How does a small protein get a grip on a surface where greasy and charged side chains lie side by side? Covering hydrophobic groups is generally favorable, but a polar group that loses its water needs a new partner in exchange. That is the problem posed by this site on endoribonuclease YbeY from Chloroflexota, which spreads both kinds of chemistry across strands, loops and helices.

The target sequence is: MSAYSIHLNVRRAYRPLVPSKRLKRAISQTLAAHQVRHGAALTLIVTDDQTVQQLNRAHRGVDAPTDILSFPSEPFSEELAQEMLAVAEQAGALSPEIGAELQPYLGDLIIALPYTQRHAAELGHSLEDELVLLVIHGTLHLLGYDHDNAENQARMWQKQTELLTALGITKLKIPHFPLGESHEGTAD

The binder is a 90-residue minibinder with two helices, and it starts as: MRRRRKRKRRDYPNDFEFDSDRIISRQIRRELVEAIGIEIIALQRELDEIERRGGPGAAEAAAFVRNQIAALLELLLDVFAEYDFDLDDD

The predicted pose of the binder on its target:
Amino acid sequence: MSAYSIHLNVRRAYRPLVPSKRLKRAISQTLAAHQVRHGAALTLIVTDDQTVQQLNRAHRGVDAPTDILSFPSEPFSEELAQEMLAVAEQAGALSPEIGAELQPYLGDLIIALPYTQRHAAELGHSLEDELVLLVIHGTLHLLGYDHDNAENQARMWQKQTELLTALGITKLKIPHFPLGESHEGTAD
Amino acid sequence: MRRRRKRKRRDYPNDFEFDSDRIISRQIRRELVEAIGIEIIALQRELDEIERRGGPGAAEAAAFVRNQIAALLELLLDVFAEYDFDLDDD
Repeated sequence: MSAYSIHLNVRRAYRPLVPSKRLKRAISQTLAAHQVRHGAALTLIVTDDQTVQQLNRAHRGVDAPTDILSFPSEPFSEELAQEMLAVAEQAGALSPEIGAELQPYLGDLIIALPYTQRHAAELGHSLEDELVLLVIHGTLHLLGYDHDNAENQARMWQKQTELLTALGITKLKIPHFPLGESHEGTAD
Repeated sequence: MRRRRKRKRRDYPNDFEFDSDRIISRQIRRELVEAIGIEIIALQRELDEIERRGGPGAAEAAAFVRNQIAALLELLLDVFAEYDFDLDDD
């Protein structure tokens, strides 16, 4: 049972390779570690290299391969959401749909599976552990973390390590998100 | 909890490929929902003021504002239904 709504869309050919429950747990633990309000939602998409490259070019202007893109969304203020719910209740129009759609939406994470598989192999990582790292990394980006300078990178790396350790993943080699490289979409 | 729009436009397939139009659509939807919400709240504040003051024509004015609120809430539900994809569909 998850306090968060994690919508997972995996291209059919890749479904046998993706540990969906484990990825949802990793995302949920990342959100819970930051006291993110229950009911918050995000979408994780696992797709091919071409789709990710097209999005990377279209939204970042960078024609480079990458394993994950993050598209943060600006959530409604809690005050706005509570006031809208109150008005809907007074009008006799409160419904589960209104309640669900006013929950915070954090954004979208999009993974290129074949690229991730090759990159994990190059590093000697299992694909499963690599995917867990990527969803933690991407979720931290949706929460406002970055690695655009040394201080921000150290803070983000520390949190990544804590979350991986809590999930029993302690053998991944050197963090592979270099200083100054952006994996975020245009909503940054 | 998400309401799902039925996939009746094409009898197909199978894999539902993600594309950039869905990211754009979610952003547009969010902006629209926020704009509608701000207006609903402004109308509720106007309604509260009309009812607090009272006086001649207050009942008619309040009814007009209540109808505007109801119409915007109905629009909000339509917006939710139109953009509700089942991204977990196998």

Every structure and every effect on binding described here comes from a computational prediction, and none has been measured. At each step, a script makes one mutation in the parent sequence, meaning the best design so far. At the outset, the binder's first helix supplies most of the interface, with help from the second helix and the C-terminal loop.

The first step is R22->D, and its predicted consequence for complex formation is no real difference. R22, on the binder's first helix, only grazes target N9, and aspartate finds no lasting partner. The binder shifts, bringing its F18 against target T51 and its S20 against target L55, with no net benefit. The parent sequence stays.

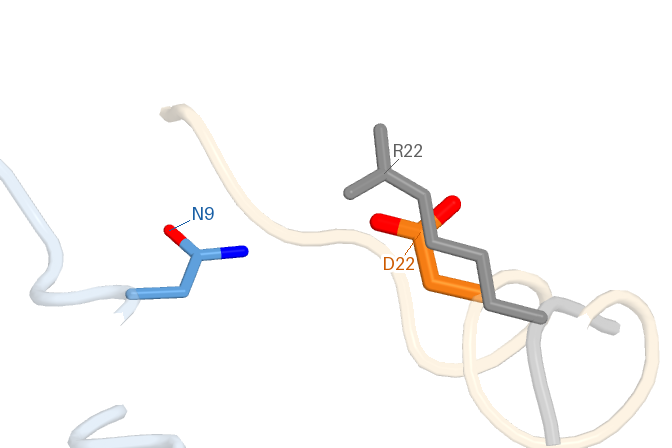
R22->D near target N9, with the old side chain in gray, the new one in orange and the target in blue. Only one of the repeated predictions is pictured each time, with dashes for its possible hydrogen bonds; the text goes by what most predictions agree on, which may be fewer bonds.

Carrying F80->Y, the binder is predicted to bind like the parent sequence. F80, on the second helix, rests against target I98 and E101, whereas tyrosine, in a shifted pose, just brushes P75 and F76. Binder F16 and F18 gain packing while binder R26, R29 and R30 lose interactions. These changes may cancel out, and the mutation is not kept.

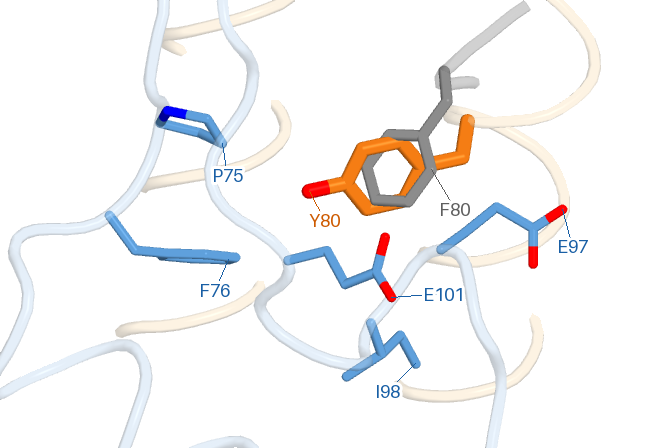
F80->Y with target P75, F76, E97, I98 and E101.

The R22->Y variant is predicted to bind far more strongly. Where arginine skims target N9, tyrosine lies lightly against T43, Y105 and D108, and binder S20 gains a hydrogen bond to target H59. These are modest contacts for so large a gain. Since aspartate makes no difference here, removing the positive charge is unlikely to be enough; a rigid ring with a hydroxyl tip may simply suit this partly aromatic, partly polar patch. This variant becomes the parent sequence.

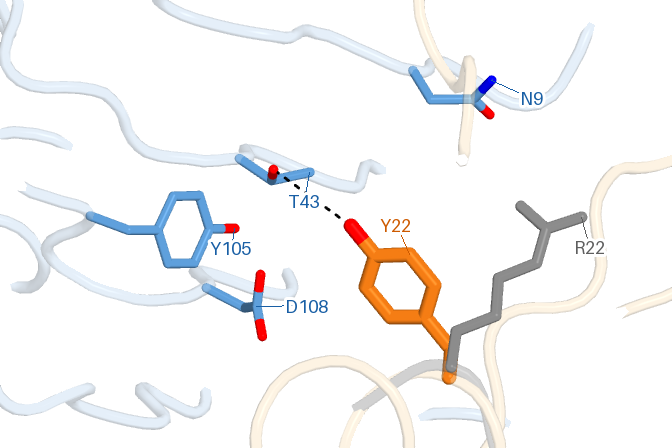
R22->Y with target N9, T43, Y105 and D108.

Consider L87->F. Relative to the parent sequence, the computed affinity is neither raised nor lowered. In the binder's C-terminal loop, leucine and phenylalanine both lean on target N9, so the larger side chain seems to do the same job. Leucine stays.

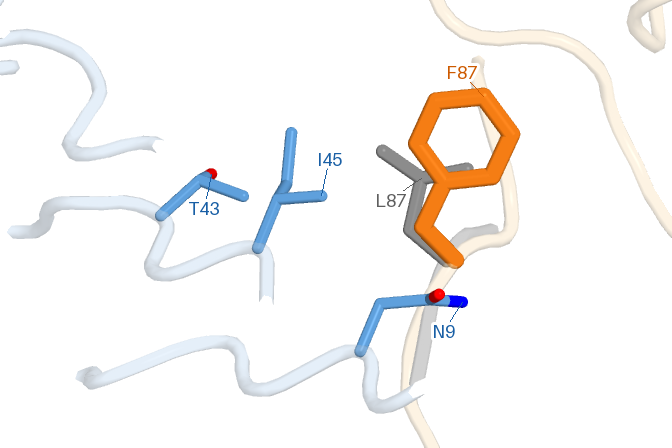
L87->F with target N9, T43 and I45.

D88->N is expected to leave binding as it is. This loop aspartate has glancing contacts with target I6, H7 and L8, and the neutral amide has equally faint ones with L8, N9 and R15. Elsewhere, binder D89 gains a salt bridge to target K24, while binder Q44 loses its hydrogen bond to target Q90. The trade appears even, and it is not carried forward.

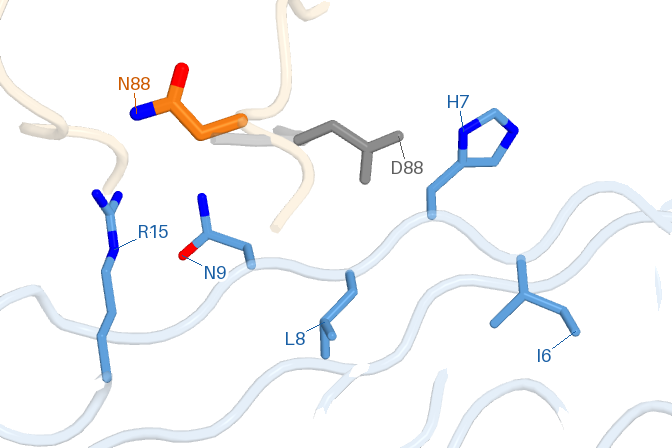
D88->N with target I6, H7, L8, N9 and R15.

With Q44->Y, the modelled binder underperforms the parent sequence by a wide margin. Q44, on the first helix, sits against target V87 and hydrogen bonds to Q90. Tyrosine touches both but makes no such bond. Binder L76 also loses contact with target M84, although binder E34 and I38 pick up target L80. Plausibly, the bulky ring both sacrifices a well-placed polar interaction and disturbs how the helices meet. Glutamine is retained.

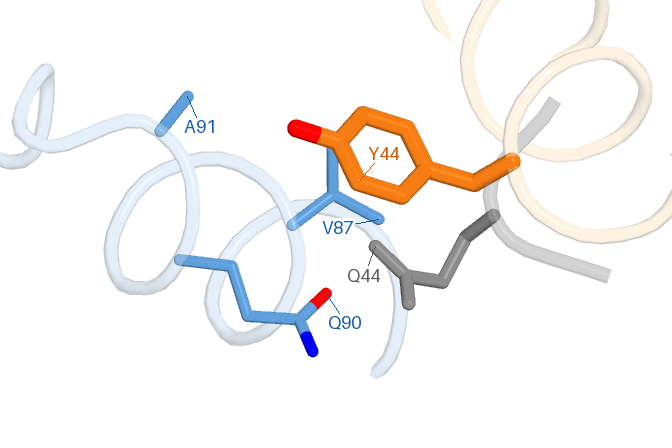
Q44->Y with target V87, Q90 and A91.

For R26->I, the predicted consequence is a large loss of binding. R26, also on the first helix, hydrogen bonds to target T43 and Y105, lies against the Y105 side chain and forms a salt bridge with D108. With isoleucine, the binder cannot be placed reliably, so there are no new contacts to interpret. A short, branched hydrocarbon offers neither the charge nor the hydrogen bond donors of arginine, which likely explains the result. The mutation is dropped.

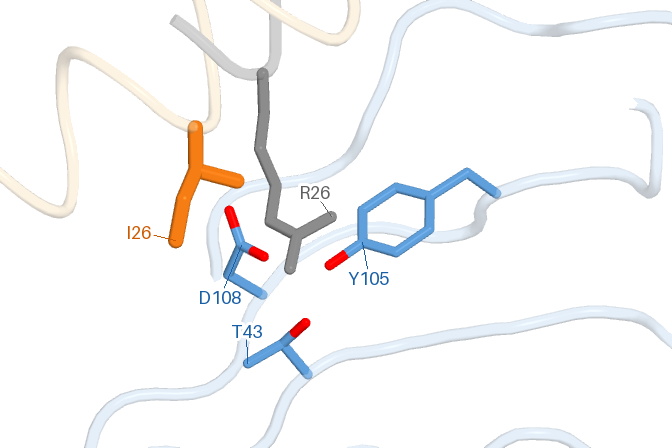
R26->I with target T43, Y105 and D108.

Carrying D88->K, the binder is expected to bind much as the parent sequence does. Aspartate's faint contacts with target I6, H7 and L8 give way to a lysine with no consistent partner. Neither neutralizing nor reversing this charge matters, which suggests that it contributes little. The parent sequence is unchanged.

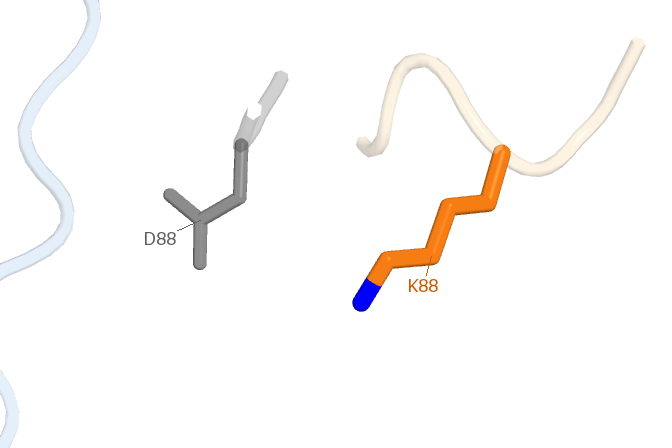
D88->K, with the old binder laid onto the new pose and no target residue close enough to draw.

The I23->Y variant probably binds less strongly, according to the prediction. I23, on the first helix, nestles against target F71. Tyrosine keeps that contact and also reaches target H59, but binder S20 loses its own packing against H59. The larger ring may be crowding out a neighbor, and isoleucine keeps its place.

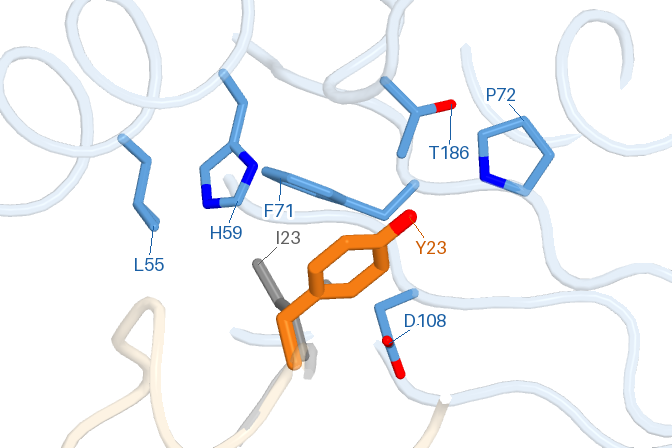
I23->Y with nearby target residues including L55, H59, F71 and P72.

Consider F16->S, early in the first helix. Relative to the parent sequence, the predicted affinity is lowered. Both side chains make only marginal contact with target N9, so the direct contacts do not explain the loss. The effect may be indirect: binder S20 gives up its hydrogen bond and packing with target H59 and meets L55 instead, while binder I23 picks up target D108. Phenylalanine stays.

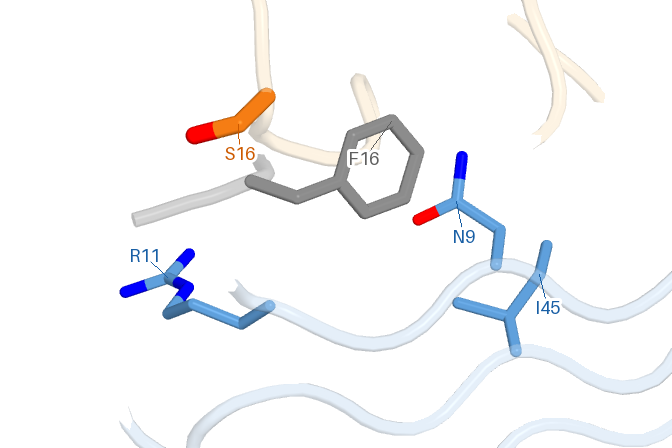
F16->S with target N9, R11 and I45.

D19->F is expected to improve binding. The aspartate, on the first helix, hardly reaches target L55, whereas phenylalanine settles onto I45, T47 and T51. Isoleucine and the threonine methyl groups offer nonpolar surface that should suit a ring better than a carboxylate. The neighborhood also rearranges. Binder F18 leaves target I45, L55 and I110, while binder D15 hydrogen bonds to target T47 and touches T51, though it comes near the like charge of D48. The balance is favorable, and F19 joins Y22 in the parent sequence.

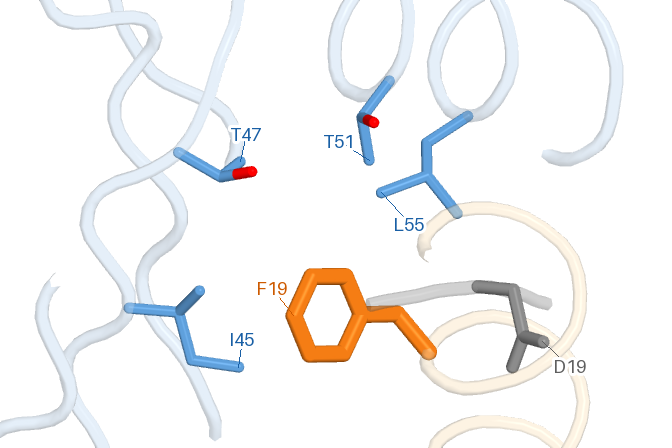
D19->F with target I45, T47, T51 and L55.

With R4->D, the modelled binder performs like the parent sequence. Position 4 lies in the binder's N-terminal loop, and neither residue holds a contact with the target, so the charge reversal presumably has little to act on. It is not kept.

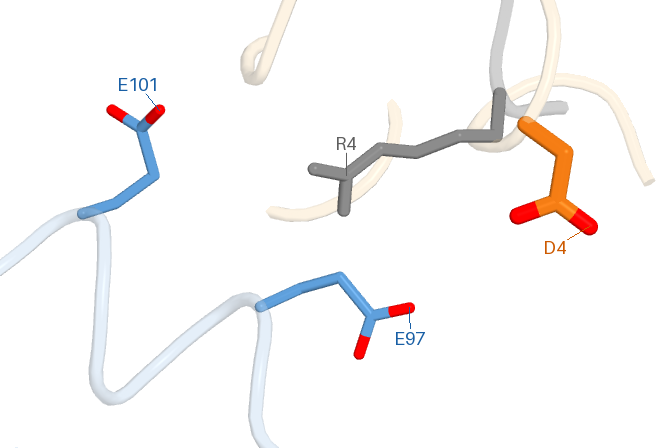
R4->D with target E97 and E101.

For F85->L, the computed effect on complex formation is negligible. F85, in the binder's C-terminal loop, rests on target N9, while leucine makes no persistent contact. Binder R26 also loses a hydrogen bond to the backbone of target F71. Both interactions appear dispensable here, but nothing is gained, so F85 remains.

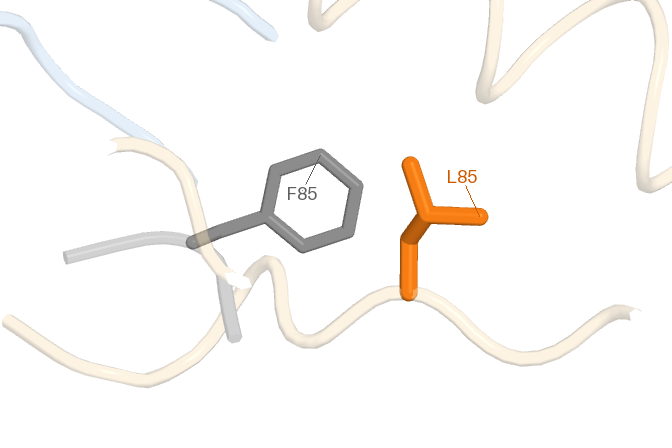
F85->L, with the old binder overlaid on the new pose and no target residue near enough to show.

Carrying R30->V, the binder is predicted to match the parent sequence. R30, on the first helix, hydrogen bonds to the backbone of target E74 and lies along E74 and F76. Valine merely skirts S73, E74 and F76. The contacts do not explain why this costs nothing, though an exposed hydrogen bond is often worth little when water can replace it. Arginine stays.

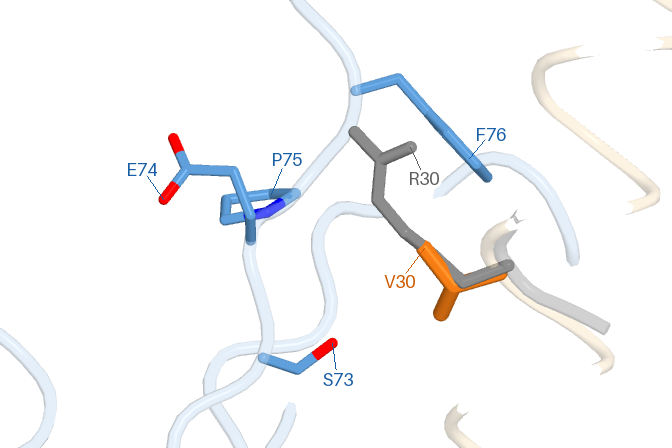
R30->V with target S73, E74, P75 and F76.

The R4->Y variant probably binds as strongly as the parent sequence, going by the prediction. Tyrosine just reaches target E97, where arginine has no stable contact. Together with the aspartate result, this suggests that position 4 lies outside the working interface. The mutation is set aside.

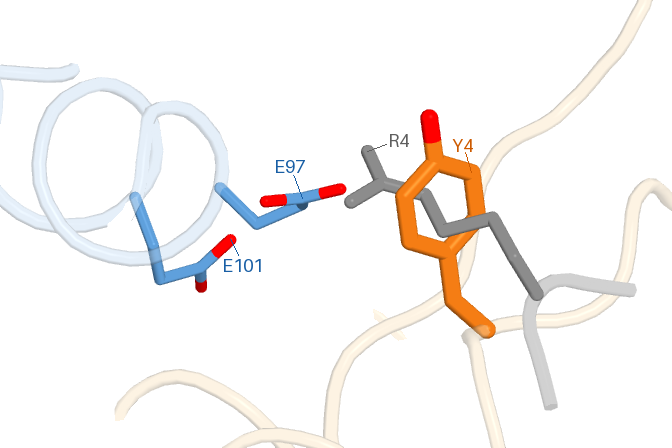
R4->Y with target E97 and E101.

Consider L73->G. The computed affinity falls below that of the parent sequence. L73, on the second helix, presses against target A88, while glycine has only slight contact with L94 and I98. Binder R26 also loses its salt bridge to target D108 and its hydrogen bonds to S73 and the F71 backbone. New packing of binder E34 on target L80 and binder L76 on target I98 does not compensate. Glycine likely leaves a hydrophobic gap and may loosen the helix, and it is not kept.

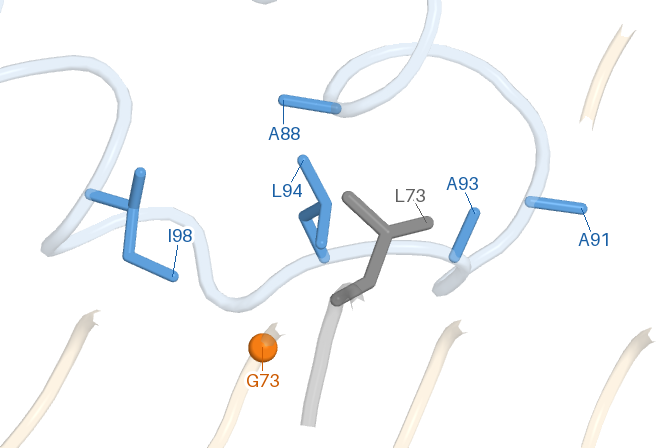
L73->G with target A88, A91, A93, L94 and I98.

L87->Y is expected to leave binding unchanged. In the current parent sequence, this loop leucine only grazes target N9, and tyrosine rests on target H7 instead. As with phenylalanine earlier, a ring here brings no predicted advantage, perhaps because the end of the chain is too loosely held to profit from it. Leucine is retained.

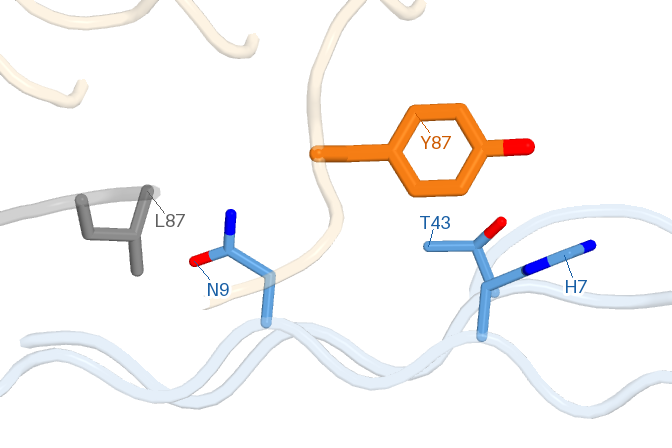
L87->Y with target H7, N9 and T43, with the old binder laid onto the new pose.

With L73->F, the modelled binder outperforms the parent sequence. Phenylalanine preserves leucine's contact with target A88 and extends to V87, A93 and I98. Small alanine side chains can leave room for a ring, and the predicted order of glycine, then leucine, then phenylalanine fits a hydrophobic hollow that rewards being filled. The mutation is carried forward.

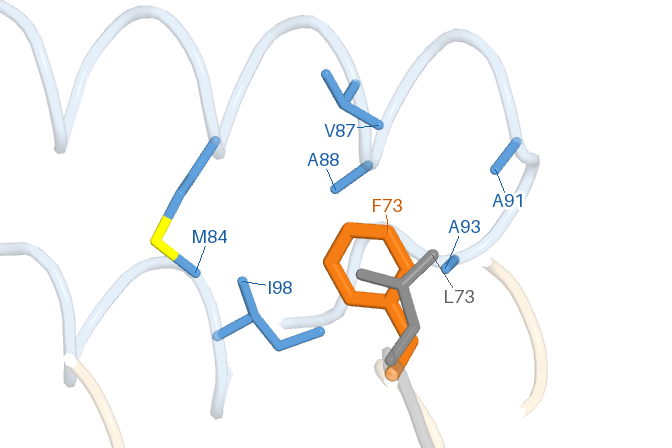
L73->F with target M84, V87, A88, A91, A93 and I98.

The best design overall carries D19->F/R22->Y/L73->F. It is predicted to bind far better than the starting design, and its interface is modelled with confidence.

Its sequence is: MRRRRKRKRRDYPNDFEFFSDYIISRQIRRELVEAIGIEIIALQRELDEIERRGGPGAAEAAAFVRNQIAALFELLLDVFAEYDFDLDDD

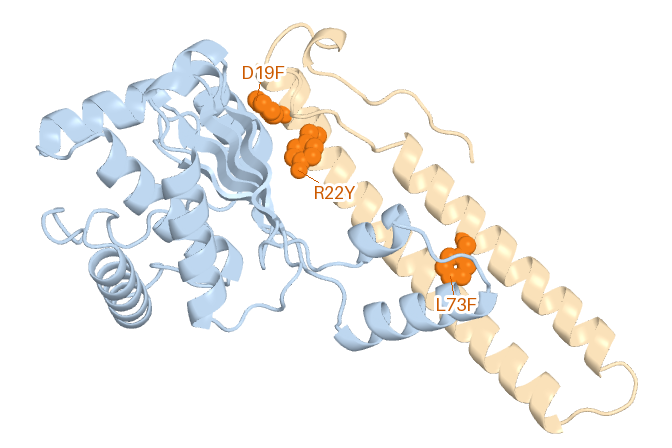
The whole final complex, with the target in pale blue, the binder in pale orange and the side chains of D19->F/R22->Y/L73->F as orange spheres.

So what does this target want from a binder? The predictions favor aromatic rings at three binder positions. Phenylalanine at 19 covers target I45 and N9 in the final model, and phenylalanine at 73 fills the nonpolar space among target V87, A88, A93 and I98. At 22 they favor tyrosine, whose polar tip ends up hydrogen bonding to target T43, Y105 and D108. Alongside these rings, they favor keeping arginine at 26 to pair with target D108, glutamine at 44 against target V87 and Q90, and a compact isoleucine at 23 on target F71. Binder F16, which finally lies against target Q54, L55 and A58, is also worth preserving.

The changes to avoid most, by these predictions, are trading the charged arginine at 26 for a short hydrocarbon and putting a bulky ring at 44. Enlarging position 23 to tyrosine, or cutting 16 down to serine or 73 to glycine, also costs predicted affinity. Binder positions 4, 30, 80, 85, 87 and 88 tolerate the substitutions tried without gaining from them. Added bulk seems to pay only where the target has room for it and the binder's polar groups can keep their partners.